# Minibinder mutations against a krill transcobalamin-like domain

The target is a transcobalamin-like C-terminal domain-containing protein from the krill Meganyctiphanes norvegica, and the sequence used may be a single domain of it.

Target sequence: MRLMFIVSGNTISRKIINLPIENYKIHVTYSAKPSKDAICTKKLPVLPHTSLFDIMKKAQEGNDAFRFTYKMYGPQAFITSIGGVVQDPNKHLYWFLYNCTQNLGAAQCDDMKSCTLSDTGLSKTYPKDGGIWLFCYEKNPYRNKIIVNIDNK

Starting binder, 88 residues: MPRPGELSVPIPGKESGRINVHAPPGLPPEDLEEIREIAREFAREVARDIGALRPAFRRQARRLKRLAGVDEVVLTTRDPEFRAALER

Folding the sequences together gives this model.
Amino acid sequence: MRLMFIVSGNTISRKIINLPIENYKIHVTYSAKPSKDAICTKKLPVLPHTSLFDIMKKAQEGNDAFRFTYKMYGPQAFITSIGGVVQDPNKHLYWFLYNCTQNLGAAQCDDMKSCTLSDTGLSKTYPKDGGIWLFCYEKNPYRNKIIVNIDNK
Amino acid sequence: MPRPGELSVPIPGKESGRINVHAPPGLPPEDLEEIREIAREFAREVARDIGALRPAFRRQARRLKRLAGVDEVVLTTRDPEFRAALER
């Protein structure tokens, strides 16, 4: 079975092909970490250019550990719960998104060296093949302070 | 003008006076709005009595610290009048 692509102008044309759908898919690892001692991980086959938001929707199907709720602020989705673990503003606990270079084990709560806090919206994040994405339920890890400035020009 | 992630409120009675707050990323919009209200209250207190700048800041900084869960809240200014008020 062969795949042949013909480019004509701005259009890509495909010849008739019979290719198993598994051969087109990329694999994305998505984890939710509700505490230091708990992590749930799912490796999902998805089509290329599937958004992280759509990956999360797929992950929650038939799996209560990945059920999530969110609130829309214009075009941006802000996650409010995953797996029944609801944000707690009184304790400053929220779900923070990380892009990681290696998987965290279920018992490994302290090794975040391979992960970077993401600032890109869920609907605009397109994981690559082998991509590793993690939501952590934690206090804000990015800043230790607030700066208040008085300006009077 | 405020930058992305910066909150800015006017100081009543000061034509060019503003309180600017640099909030951590990732806070929900409701928390950002509450920070803005705290900044407004601070601005009103400062406008009413600049001589009470330090105790006013201490009160509002405690609220910010509780709300955002940060380790510290820092006040900065280059304005000579406000710097003098801090030194008293």

The site centers on the target's strand from K145 to D151. Binder strands 2 and 3 pair with it on either side, while binder side chains cover the target's hydrophobic I146, V148 and I150. Nearby, the binder loop leading into helix 1 meets a target patch that includes Y73, F78 and Y94.

All structures and changes in binding described here come from computation, not measurement. Every mutation is in the binder, and each trial is compared with the baseline, the best design up to that point.

## Trial 1: I19V and A23V

I19V with A23V is predicted to be tolerated, with no clear change, and the baseline stays. On strand 2, the smaller valine still rests on the target's I150, as isoleucine does. Loop position 23 has no steady target contact with either side chain, so the pair appears to change little.

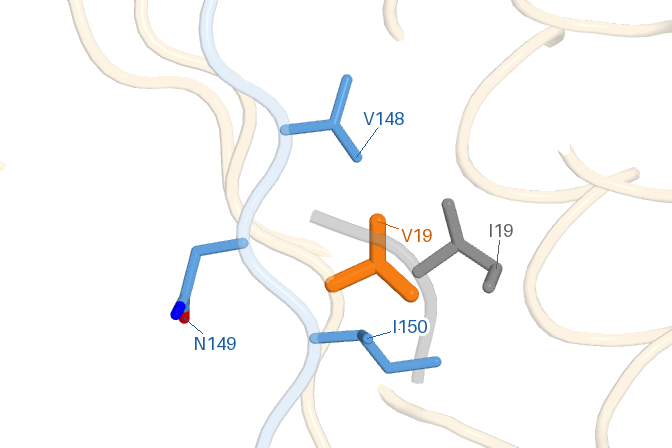
I19V beside target V148, N149 and I150, with the old side chain gray, the new one orange and target residues blue. Dashes in these pictures mark polar contacts in a single prediction; the text goes by what most predictions agree on, which may be fewer bonds.

## Trial 2: I19L and H22N

Predicted affinity rises with I19L and H22N, and both are carried forward. Residue 19 shifts from the target's I150 to V148. Also on strand 2, N22 keeps the histidine's backbone pairing and packing with target I147, while adding a hydrogen bond to that residue's backbone and contact with I146. A short amide may suit the exposed backbone of a strand, though either mutation could account for the gain.

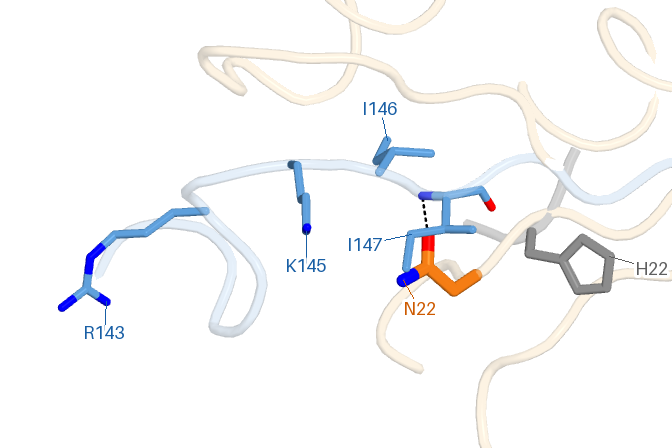
H22N with target R143, K145, I146 and I147.

## Trial 3: E30K, L67I and D71R

Together, E30K, L67I and D71R are predicted to weaken binding, and they are dropped. In the baseline, E30 on helix 1 hydrogen-bonds to target Y73, the backbone of L67 on helix 2 bonds to target H92, and loop residue D71 lies against target N144. The mutant cannot be placed reliably. Two acid-to-base swaps may be unwelcome at a site with several basic residues, but that is conjecture.

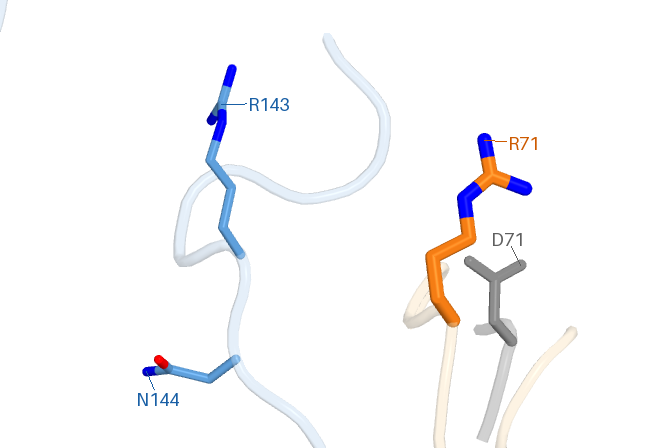
D71R with target R143 and N144.

## Trial 4: E72D

E72D is predicted to be advantageous and joins the baseline. This strand 3 residue keeps its backbone hydrogen bonds to target N144 and I146, but no longer leans on K145. The charge is unchanged and no contact is added, so the contacts leave the gain unexplained.

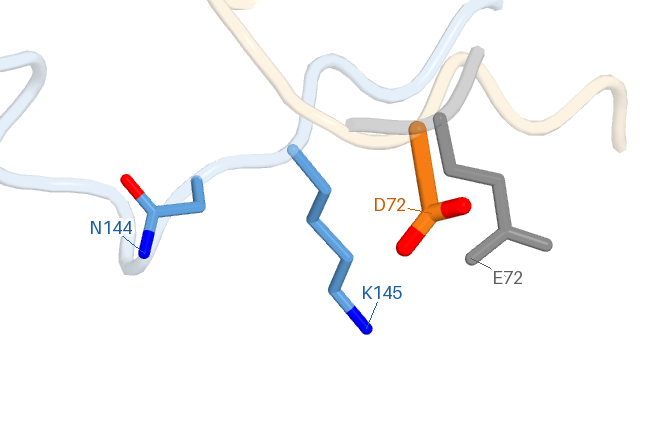
E72D with target N144 and K145.

## Trial 5: P24Q and D72E

The combination of P24Q and D72E scores below the baseline and is not kept. The loop proline lies along target N140, P141 and Y142, whereas glutamine turns to hydrogen-bond with N144 and the K145 backbone and touches I146. E72 regains contact with target K145 but loses its backbone bond to N144. Undoing the previous gain probably contributes, so the cost of replacing the proline is uncertain.

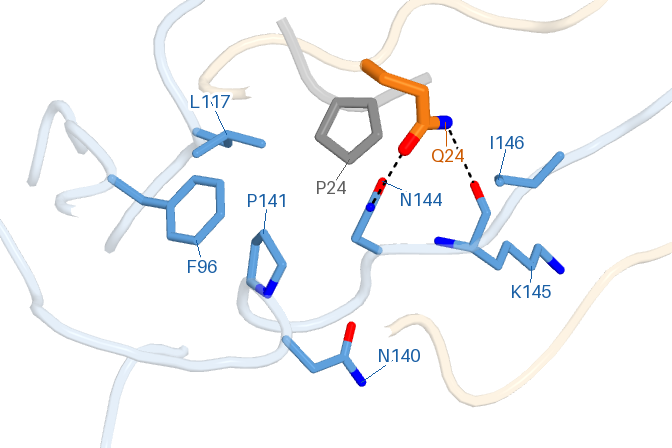
P24Q with target F96, L117, N140, P141, N144, K145 and I146.

## Trial 6: F57I

F57I leaves predicted affinity about level, and the baseline is unchanged. The phenylalanine on helix 2 reaches target V148, while isoleucine makes no lasting target contact. That contact seems dispensable, perhaps because other binder side chains also cover V148.

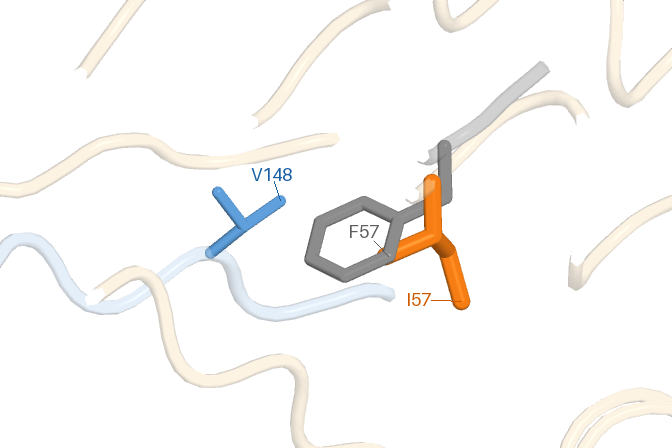
F57I with target V148.

## Trial 7: F82E

F82E brings a predicted loss and is set aside. On helix 3, phenylalanine sits against target I150 and D151. Glutamate still touches I150 and adds a hydrogen bond to N152, while the binder's T77 loses its bond to the I150 backbone. A carboxylate is probably a poor cover for hydrophobic I150, especially with acidic D151 next door.

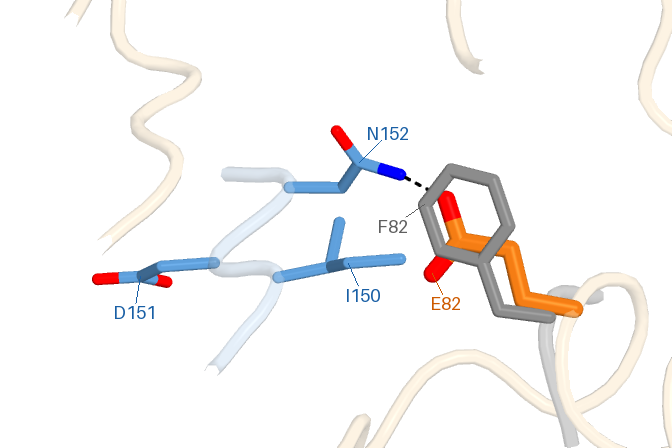
F82E with target I150, D151 and N152.

## Trial 8: P4R and L27R

P4R with L27R is predicted to be severely damaging, and neither is kept. Near the binder's N-terminus, R4 contacts target D119, which the proline only grazes. Loop residue L27 rests on target Y94, but arginine merely brushes F78, H92, Y94 and N140. Trading a hydrophobic contact for a charge beside these aromatic rings is a plausible cause, although the two mutations are not separated.

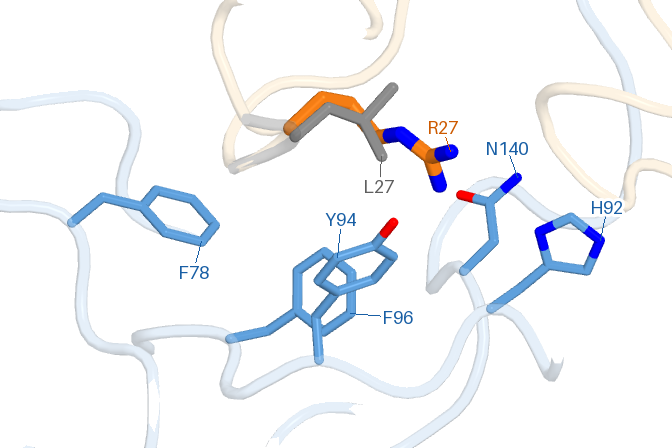
L27R with target F78, H92, Y94, F96 and N140.

## Trial 9: L27F, L75I and F82H

Predicted affinity falls sharply with L27F, L75I and F82H, so the baseline stands. All three replace hydrophobic contacts: L27 with target Y94, L75 on strand 3 with V148 and I150, and F82 with I150 and D151. No dependable model of the complex emerges, leaving open whether the added bulk, altered branching or more polar ring matters most.

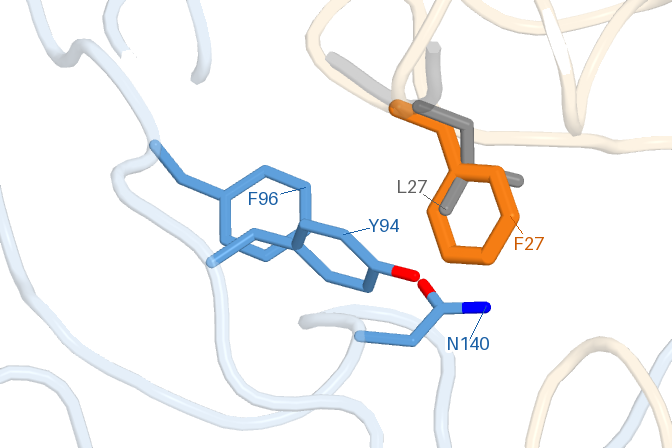
L27F with target Y94, F96 and N140.

## Trial 10: D71A

D71A is predicted to weaken binding and is discarded. Alanine preserves this loop position's backbone hydrogen bond with target N144 but loses the packing against it. The aspartate side chain therefore seems useful, through that contact or through its charge near the target's R143 and K145.

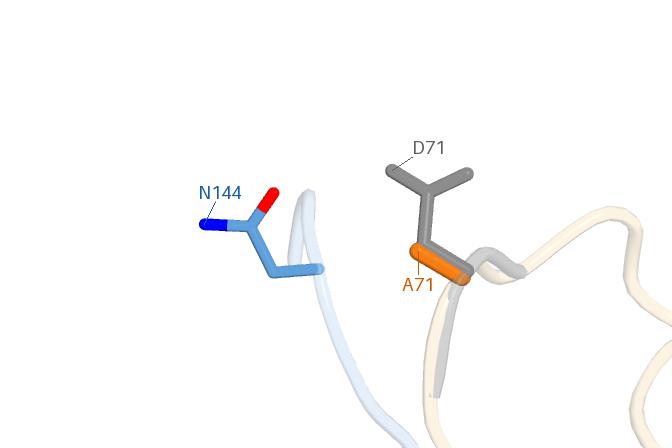
D71A with target N144.

## Trial 11: L27A and F42Y

L27A with F42Y scores far below the baseline and is not adopted. Alanine gives up the leucine's contact with target Y94 and only skims F78 and F96. On helix 1, F42 touches target V148, while tyrosine has no steady target contact. Lost hydrophobic packing at either position could be responsible, and the added hydroxyl may also disturb the binder's own core.

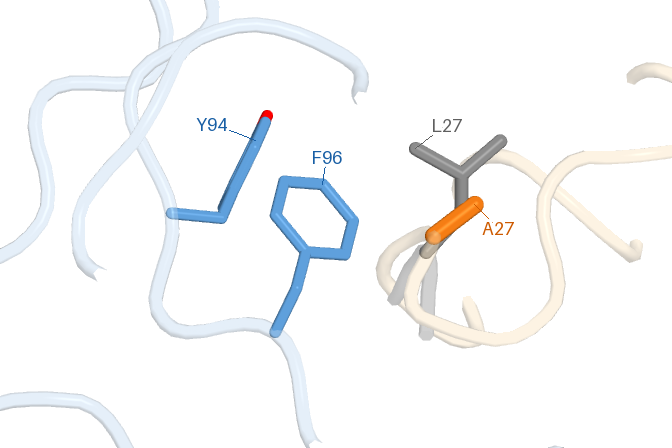
L27A with target Y94 and F96.

## Trial 12: G26T

G26T produces a large predicted loss and is dropped. The loop glycine has only glancing contact with target F78 and F96, whereas threonine presses against F96 and L117. Meanwhile, binder P25 leaves L117, and binder N22 loses its packing on target I147 and its extra hydrogen bond there. The loop may need glycine's small size or backbone freedom to seat its neighbors.

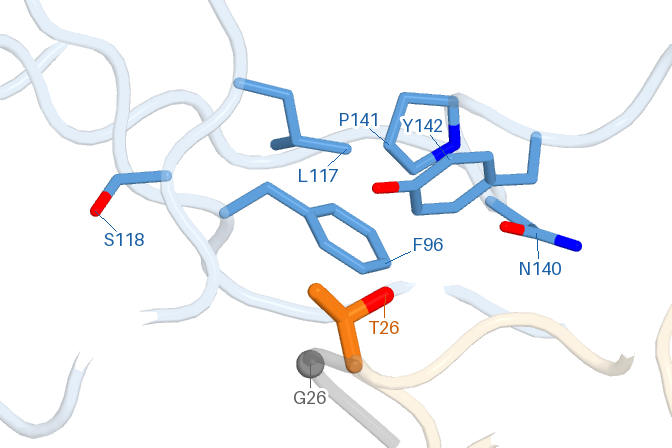
G26T with target F96, L117, S118, N140, P141 and Y142.

## Trial 13: E30S, L67I and F82L

E30S, L67I and F82L together are predicted to strengthen binding, and all three enter the baseline. S30 and I67 give up hydrogen bonds to target Y73 and H92, respectively, and retain only faint contact. L82 keeps a hydrophobic side chain on target I150 and touches N152 instead of D151. Elsewhere, binder L19 adds contact with I150, P24 meets I146 and the P25 backbone bonds to N140, while L27 leaves Y94. The gain may reflect this broader resettling and cannot be assigned to one mutation.

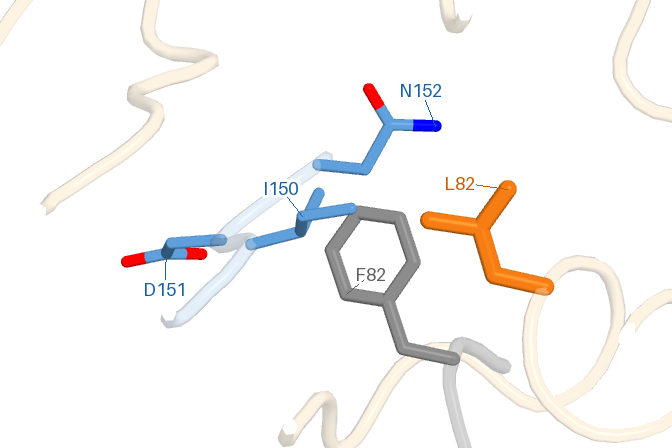
F82L with target I150, D151 and N152.

## Trial 14: I11L, K14P and P25G

The loop mutations I11L, K14P and P25G are predicted to be damaging and are not retained. L11 gains contact with target N152, while P14 loses the lysine's contact there. G25 gives up the proline's packing on target L117 and Y142 and its backbone bond to N140. Losing that rigid, well-seated ring is a reasonable explanation, though it is not tested alone.

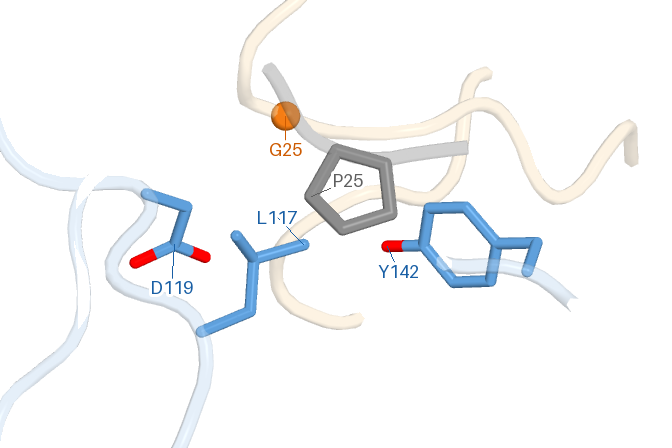
P25G with target L117, D119 and Y142.

## Trial 15: V21E and P29L

With V21E and P29L, predicted affinity drops steeply, and the baseline holds. V21 on strand 2 covers target V148, and P29 at the start of helix 1 sits against target Y73 and F78. The mutant's placement is too uncertain to interpret. Burying a charge against V148 would probably be costly, and removing the proline could also alter the helix start.

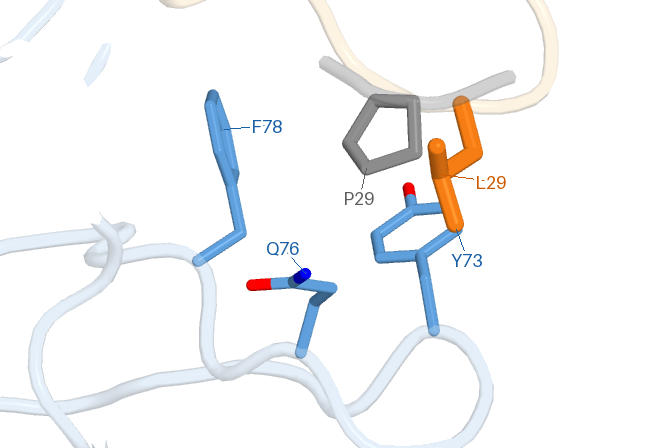
P29L with target Y73, Q76 and F78.

## Trial 16: L19V, L27V and F42L

L19V, L27V and F42L give a large predicted loss and are left out. In the baseline, L19 and F42 both cover target V148 and I150, while L27 lightly touches F78 and N140. No reliable bound arrangement is found. Shrinking three hydrophobic side chains may leave the interface or the binder's core underfilled. Valine at 19 is tolerated in trial 1, albeit in a different background.

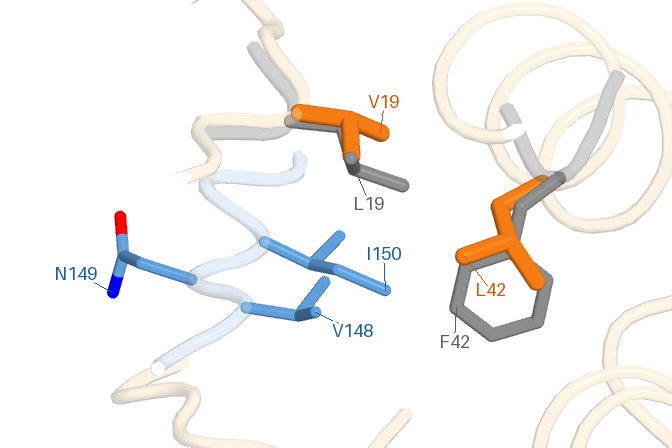
L19V and F42L with target V148, N149 and I150.

## Trial 17: G69Y

G69Y is predicted to weaken binding greatly and is not kept. This loop glycine hardly touches target H92 and R143. Tyrosine packs against H92 and K139 and hydrogen-bonds to K139, but binder P24 leaves target I146, and P25 loses its contacts with N140 and Y142. As at position 26, a larger side chain appears to gain local contacts while displacing others.

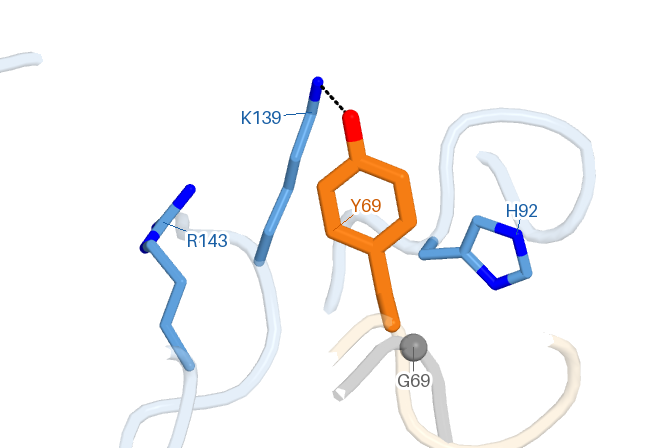
G69Y with target H92, K139 and R143.

## The resulting design

The best design is the one from trial 13, carrying I19L, H22N, E30S, L67I, E72D and F82L. It scores far above the starting binder, and its interface is modelled with confidence.

Final sequence: MPRPGELSVPIPGKESGRLNVNAPPGLPPSDLEEIREIAREFAREVARDIGALRPAFRRQARRLKRIAGVDDVVLTTRDPELRAALER

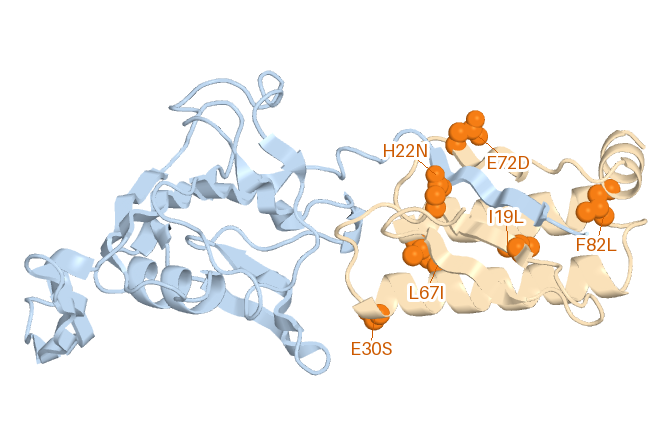
The whole final complex, with the target pale blue, the binder pale orange and side chains that differ from the start shown as orange spheres.

## What this target wants

The predictions favor backbone pairing along both sides of the target's K145 to D151 strand, through binder residues 18, 20 and 22 on one side and 72, 74 and 76 on the other. Hydrophobic side chains cover the target's I146, V148 and I150, notably binder L19, V21, F42, V73, L75 and L82. The ring at binder position 57 appears optional.

Among the binder's polar positions, single mutations support aspartate over alanine at 71 and over glutamate at 72. Asparagine at 22 adds a hydrogen bond to the target backbone, though its predicted benefit is shared with I19L.

The models also favor keeping the binder's loop from P24 to P29 intact, beside target F78, Y94, L117 and Y142. Every variant altering it scores lower, although only G26T is tested alone. Avoid enlarging the binder's glycines at 26 and 69, and be wary of charges against hydrophobic target residues, as with F82E. An added contact or hydrogen bond does not by itself bring a predicted gain.